# Editing a nanobody against a PilT domain protein

The surface this nanobody covers is mostly helical, with a few loop residues and a mix of hydrophobic, polar and charged side chains. It belongs to a PilT domain protein from Bacillota. Every structure and every effect on binding described here is a computed prediction, not a laboratory measurement.

Target sequence: MKILIDTNIILDVLLNRRPFVEKSARLFELAEKEKLEAFITSNSVTDIVYILRKAYRMEEIRNYLLIMFGFIKILNVAANDVVSALKMDVKDFEDAIIMQCAKQNGMDIIVSRNKKDFAGSPVKCLTVDEWYNEYCSNY

Starting nanobody: QVQLVESGGGLVQAGDSLRLSCAASGRTVDILWMGWFRQAPGKERERVASISGSGGRTDYADSVKGRFTISRDNAKRTLYLQMNTLKPEDTAVYYCAAFDFIGWRYWGQGTQVTVSS

Modelled complex:
Amino acid sequence: MKILIDTNIILDVLLNRRPFVEKSARLFELAEKEKLEAFITSNSVTDIVYILRKAYRMEEIRNYLLIMFGFIKILNVAANDVVSALKMDVKDFEDAIIMQCAKQNGMDIIVSRNKKDFAGSPVKCLTVDEWYNEYCSNY
Amino acid sequence: QVQLVESGGGLVQAGDSLRLSCAASGRTVDILWMGWFRQAPGKERERVASISGSGGRTDYADSVKGRFTISRDNAKRTLYLQMNTLKPEDTAVYYCAAFDFIGWRYWGQGTQVTVSS
């Protein structure tokens, strides 16, 4: 199963944000155990760093992200993905890129804290809770 | 690969203070979130406090806010819990733990804290 995760899933874990951190961290555990493949788009990494700078020093951020990217894979965002995302009628451009990359790279599911951001997505979008209830009972 | 050993537990009276220590070893321990958990008889283990790798961020359970202070000294690879104004309901085994972004997967053996009225 190939899962594309949004920025908030990563931030919830790296910032230890309750109550979200526990279920999001289980997704990371399954990725580390190779029970699923977890992905993030390369442009999302810049957003993550920007937000984390408010809480951590840059040295800490580098260490945290390098550990995480040992089991979370990074998808390229190609020039045609940017152009395709600009043609989509999606309010948040970064979400349009996530939807486009999910489609182009054959993602099975997008997992997000907020499904509203992915309304109309060509790839099924679940919350972390929905993903956990639907798929983690099988592990 | 990460090893944690608690110390400083004991028997005290309500209102007393106590300081727990956790000696940590391992390659990446100084960048991990660390925390104190406790388990009272017949109850599930609960988070008491946690602290980021640099010590710049902390989180506390509501039941201990204002009474307990978590800190760490990365040069000594030691995690601390200063427990003030102890109550009988603080009686528990206290565990040191480290979070590796997959879970709280490294645990000490625990140290007993008993608070008599």

Each candidate is made from the best design so far, called the template, and compared with it. Edited residues always belong to the binder and lie in its three binding loops, CDR1, CDR2 and CDR3.

## F101→L

Is predicted binding up, down or flat after F101→L? Down. In the template, this CDR3 phenylalanine rests against the target's V13, L14, Y64 and I67, a hydrophobic patch. With leucine, the binder cannot be placed reliably. Leucine is also hydrophobic, so the ring's size or flat shape probably matters. The template stays.

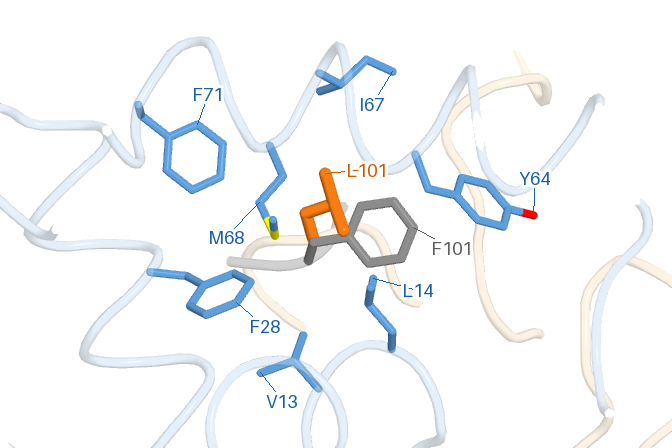
F101→L beside target V13, L14, Y64 and I67, with the old side chain gray, the new one orange and target residues blue. Throughout, dashed lines are the polar contacts of just the one model drawn; only those that persist from model to model count as bonds in the text.

## F99→H/R105→Y

What verdict describes the predicted effect of F99→H/R105→Y? Decline. In CDR3, F99 lies against target V13 and A25, while R105 has no consistent partner. The candidate has no dependable pose and is dropped. Histidine may be too polar for those neighbours, though either edit could be responsible.

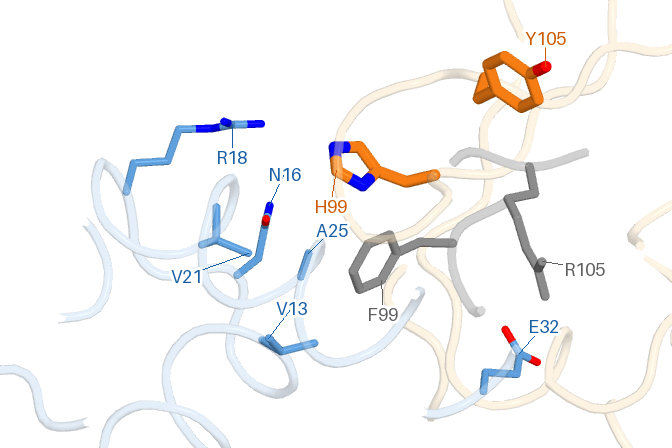
F99→H/R105→Y with target V13, V21, A25 and E32.

## S52→N/I102→T

Can S52→N/I102→T be regarded as beneficial? Yes, it is predicted to help. In CDR2, S52 only grazes target Y56, whereas the longer asparagine settles against it. In CDR3, threonine keeps isoleucine's contacts with target F28, E29 and E32, and its hydroxyl may better suit the glutamates. This candidate alone cannot divide the credit. Both edits enter the template.

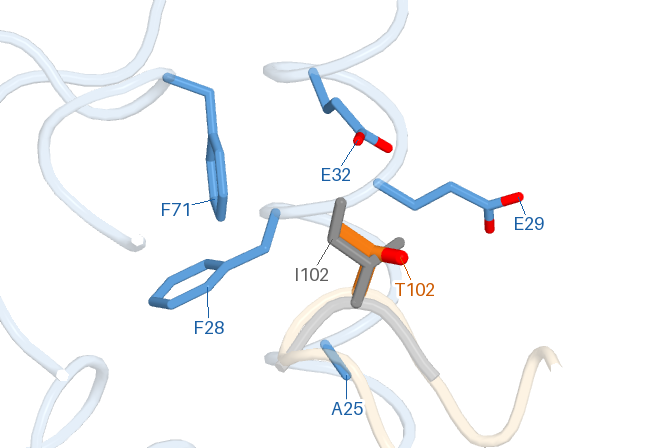
I102→T with target F28, E29 and E32.

## N52→G/F101→E

Could N52→G/F101→E give the binder a tighter hold? No, the predicted hold is far looser, and no reliable pose emerges. Glycine removes the side chain that meets target Y56, and glutamate brings a charge to the hydrophobic patch. Burying an unpaired charge is usually costly, although both edits may contribute. Neither is kept.

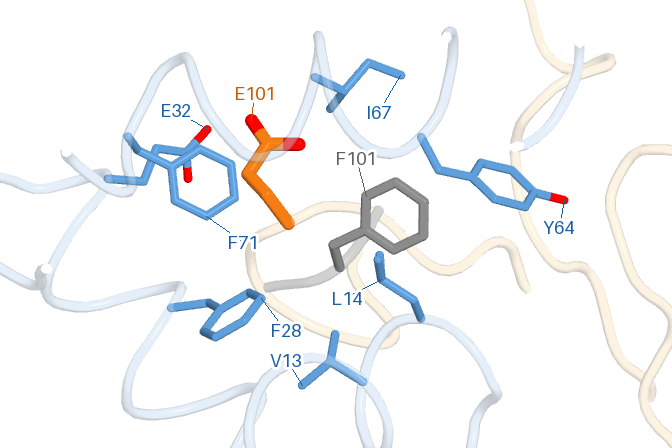
F101→E, laid onto the earlier design's pose, with target V13, L14, Y64 and I67.

## S54→R/F101→I

What verdict does S54→R/F101→I earn? Unfavourable: predicted binding goes down. S54 in CDR2 only brushes target E60. Arginine could in principle pair with that acid, but the pose is too uncertain to tell. Isoleucine, like leucine before it, may be a poor substitute for the ring at 101. The template is unchanged.

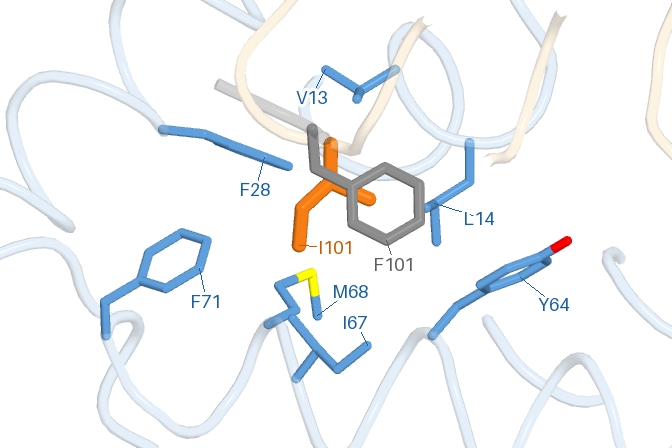
F101→I with target V13, L14, Y64 and I67.

## D59→S/F101→N

Is predicted binding lower or higher after D59→S/F101→N? Much lower. Serine removes the charge behind a salt bridge from CDR2 to target R18, while asparagine offers the hydrophobic patch a small polar amide. Either could hurt, and there is no trustworthy pose to inspect. Both edits are discarded.

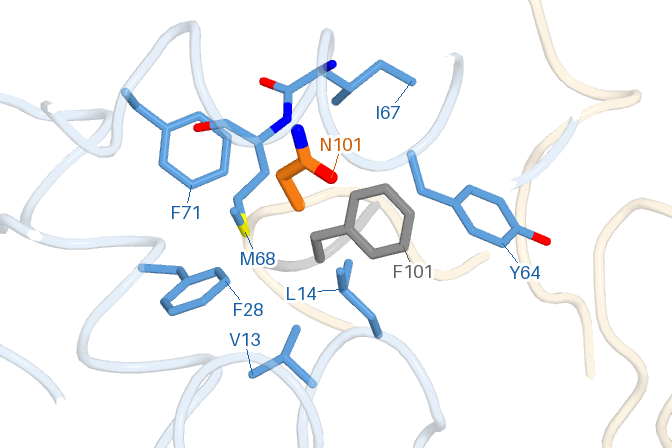
F101→N, laid onto the earlier design's pose, with target V13, L14, Y64 and I67.

## S54→N

Does S54→N send predicted binding up or down, or leave it flat? Flat. Asparagine turns serine's glancing contact with target E60 into close packing and a hydrogen bond. Elsewhere, binder L32 gains target L14 and Y64, and binder F101 trades target V13 for M68. However, binder W33 loses its hydrogen bond to target Y56. The gains and losses may cancel, and the template keeps serine.

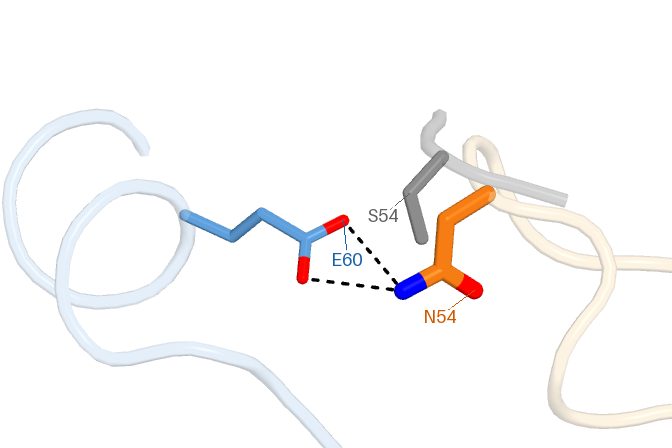
S54→N with target E60.

## T102→I

What is the modelled consequence of T102→I? Decline. Threonine sits against target F28, E29 and E32, and restoring isoleucine leaves the pose uncertain. Because binder N52 remains, this reversal isolates position 102 and shows that threonine contributes to the predicted binding. A smaller, more polar side chain seems to suit this acidic spot. T102 stays.

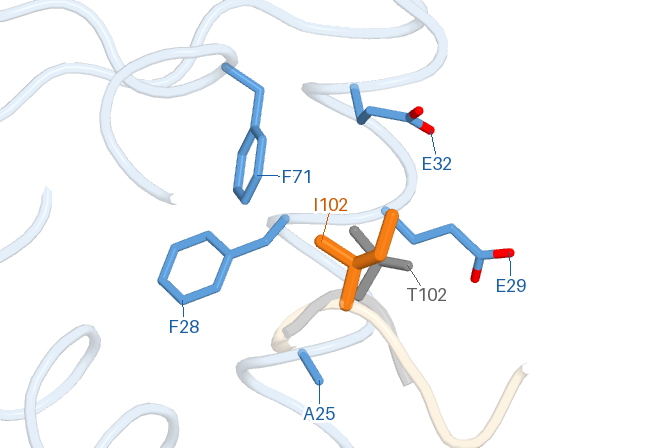
T102→I with target F28, E29 and E32.

## I31→V/F99→A

Is I31→V/F99→A beneficial for engaging the target? No, it is predicted to be strongly detrimental. In the template, I31 of CDR1 touches target N63, and binder F99 covers target V13, V21 and A25. Both edits shrink hydrophobic side chains, and the candidate finds no convincing pose. Lost packing is a plausible cause, at either site or both. Neither edit is retained.

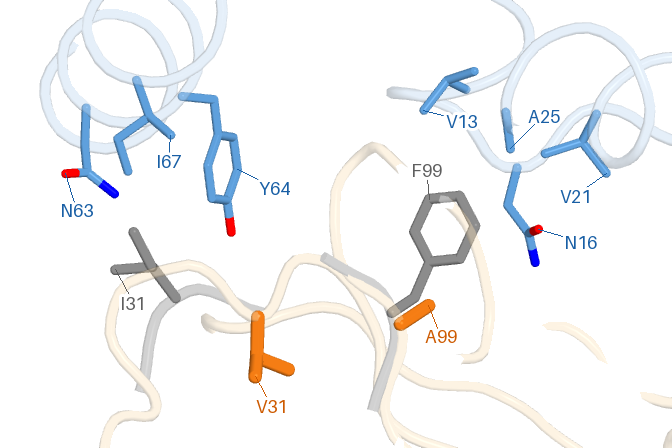
I31→V/F99→A with target V13, V21, A25 and N63.

## N52→T/G53→A

Might N52→T/G53→A tighten the binder's hold? No, the modelled hold is looser. In CDR2, threonine only skims target Y56, where asparagine fits closely, and alanine reaches target Y64 no better than glycine. Binder W33 gains target V13 and L14, and binder F101 gains target M68, but the weaker contact at 52 may outweigh these additions. The template stands.

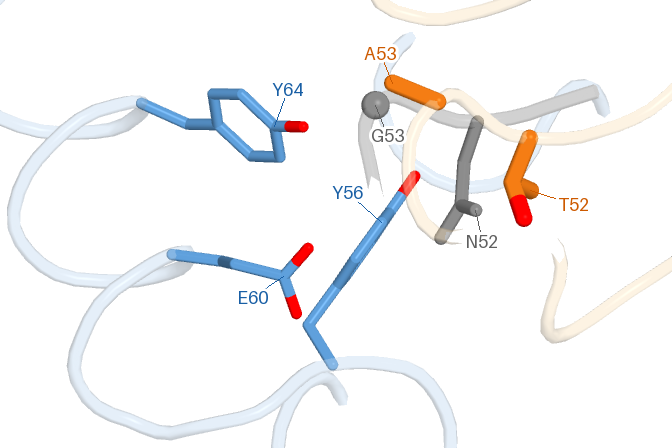
N52→T/G53→A with target Y56, E60 and Y64.

## L32→I/F99→L

What is the verdict on L32→I/F99→L? Favourable: predicted binding goes up. L32 in CDR1 has no stable contact, but isoleucine, which branches closer to the backbone, meets target L14 and Y64. Leucine at 99 keeps target V21 and exchanges V13 and A25 for N16.

Elsewhere, binder S50 gains a hydrogen bond to target N16, binder F101 swaps target V13 for M68, and binder T102 loses target F28 and E32. The hydrophobic side chains may fit better as a group, and neither edit can be credited alone. Both join the template.

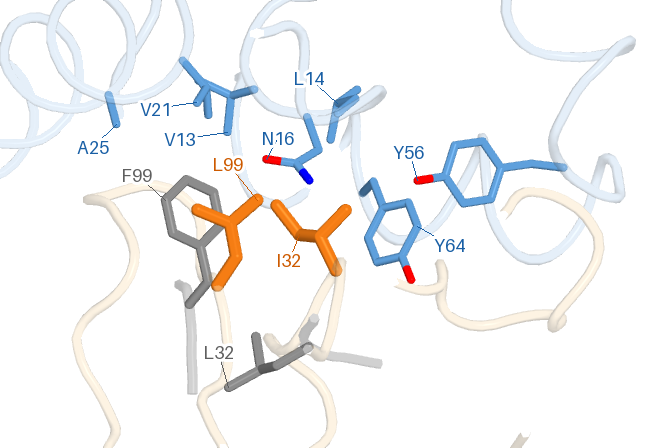
L32→I/F99→L with target L14, N16, V21 and Y64.

## G56→L

Is computed binding lower or higher with G56→L? Much higher. This CDR2 glycine makes no lasting contact, whereas leucine lies against target A55 and Y56. Binder S54 also gains hydrogen bonds, to the backbone of target A55 and through its own backbone to target E60, although binder S50 loses its bond to target N16. Leucine probably covers available hydrophobic surface and helps seat the loop. The candidate becomes the template.

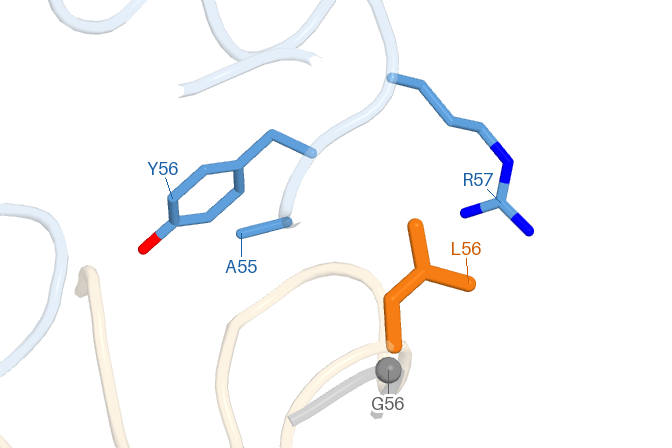
G56→L with target A55, Y56 and R57.

## L56→A/F101→Y

Up, down or flat: where does predicted binding go after L56→A/F101→Y? Far down. Alanine loses target Y56 and scarcely reaches A55, and binder S54 loses its bond to the A55 backbone. Tyrosine keeps target I67, M68 and F71 but gives up L14 and Y64, perhaps because its hydroxyl is hard to accommodate. Both sites lose packing, so the blame cannot be assigned to one. The template stays.

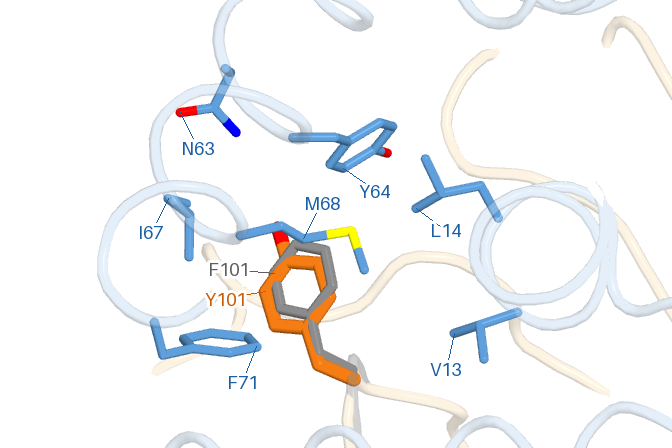
F101→Y with target L14, Y64, I67, M68 and F71.

## G53→S

Which word sums up the predicted effect of G53→S? Improvement. Glycine makes only marginal contact with target Y56, E60 and Y64, while serine forms hydrogen bonds to E60 and Y64. Its hydroxyl seems to supply a partner that neither glycine nor the earlier alanine offers. Binder I32 also gains target V13, and contact with target Y56 passes from binder L56 to S54. The edit is carried forward.

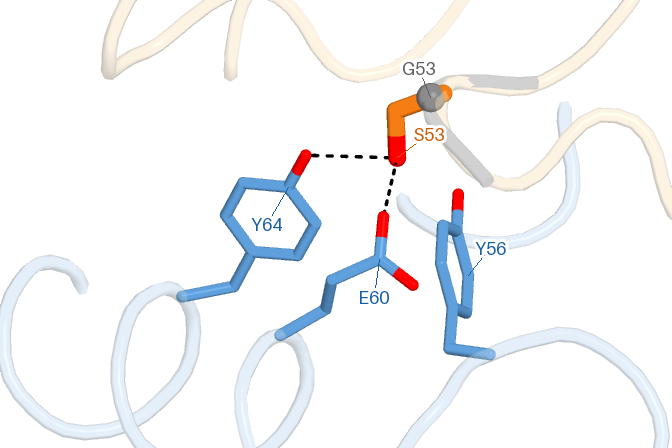
G53→S with target Y56, E60 and Y64.

## R57→L/T102→S

Does R57→L/T102→S count as beneficial? No, it is predicted to be inconsequential. Leucine in CDR2 touches target A55 as arginine does, and serine keeps threonine's contact with target E29. Binder I32 loses target V13, and binder R105 loses a salt bridge to target E29. The contacts do not explain why those losses cost so little. The template keeps R57 and T102.

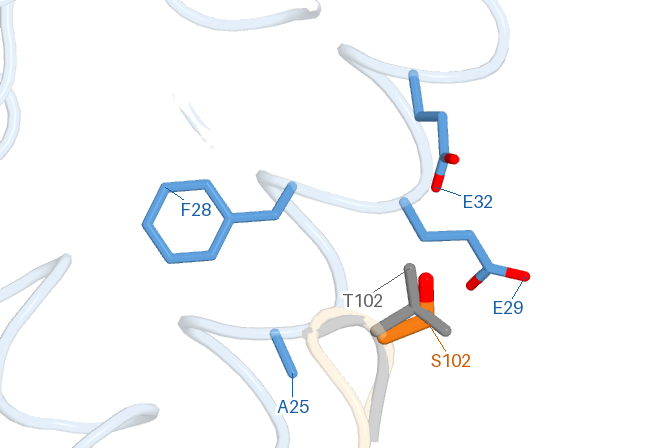
T102→S with target A25, F28, E29 and E32.

## F101→N

Could F101→N alone give a tighter hold? No, the expected hold is far looser. Phenylalanine contacts target L14, Y64, I67 and M68, while asparagine meets only F71. Binder I32 also loses target V13, and binder S54 loses target Y56. This time the loss traces to position 101 alone, probably because a small polar amide cannot cover the hydrophobic patch. The edit is dropped.

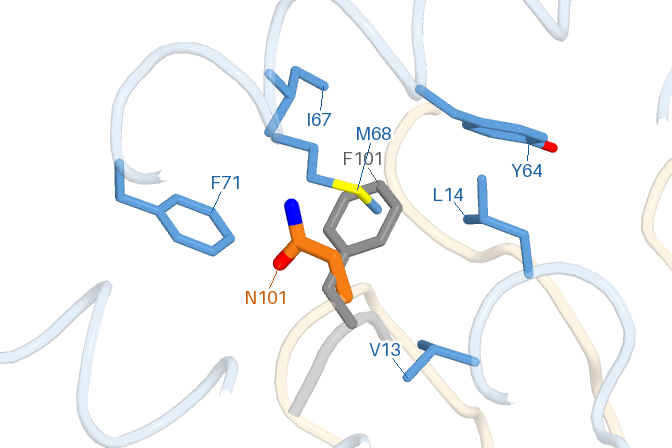
F101→N with target L14, Y64, I67, M68 and F71.

## The final design

The best design is the template left by G53→S. It carries L32→I/S52→N/G53→S/G56→L/F99→L/I102→T, has a confidently modelled interface, and is predicted to bind far better than the starting nanobody.

Final sequence: QVQLVESGGGLVQAGDSLRLSCAASGRTVDIIWMGWFRQAPGKERERVASINSSGLRTDYADSVKGRFTISRDNAKRTLYLQMNTLKPEDTAVYYCAALDFTGWRYWGQGTQVTVSS

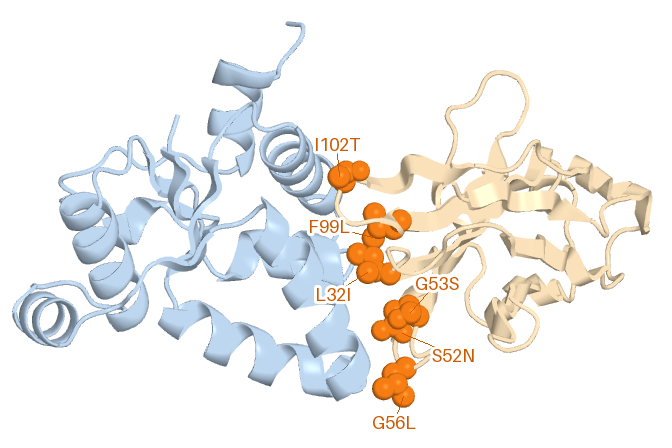
The whole final complex, with the target pale blue, the binder pale orange and side chains that differ from the start as orange spheres.

## What this target wants

The predictions favour phenylalanine at binder position 101, against target L14, Y64, I67 and M68. Every candidate that replaces it fares worse, though only leucine and asparagine are tested alone. Around it, they favour the pairing of binder I32, on target V13, L14 and Y64, with binder L99, on target N16 and V21.

Near target A55, Y56, E60 and Y64, they favour a CDR2 that combines packing with hydrogen bonds: hydrophobic leucine at 56 and a small hydroxyl side chain at 53, alongside polar N52 and S54. At binder position 102, beside target E29, threonine is preferred to isoleucine, and serine appears tolerable.

Other binder residues support the modelled interface. W33 forms hydrogen bonds to target Y56 and the L14 backbone, W104 bonds to target N16, and R105 pairs with target E29. None is edited in isolation, so their importance remains open.

The predictions argue against polar, charged or non-aromatic replacements at 101. Less certainly, since these edits come paired with others, they discourage alanine or histidine at 99, glycine or threonine at 52, and alanine at 56. They also favour judging the whole interface, because a new hydrogen bond can arrive with losses elsewhere and bring no predicted gain.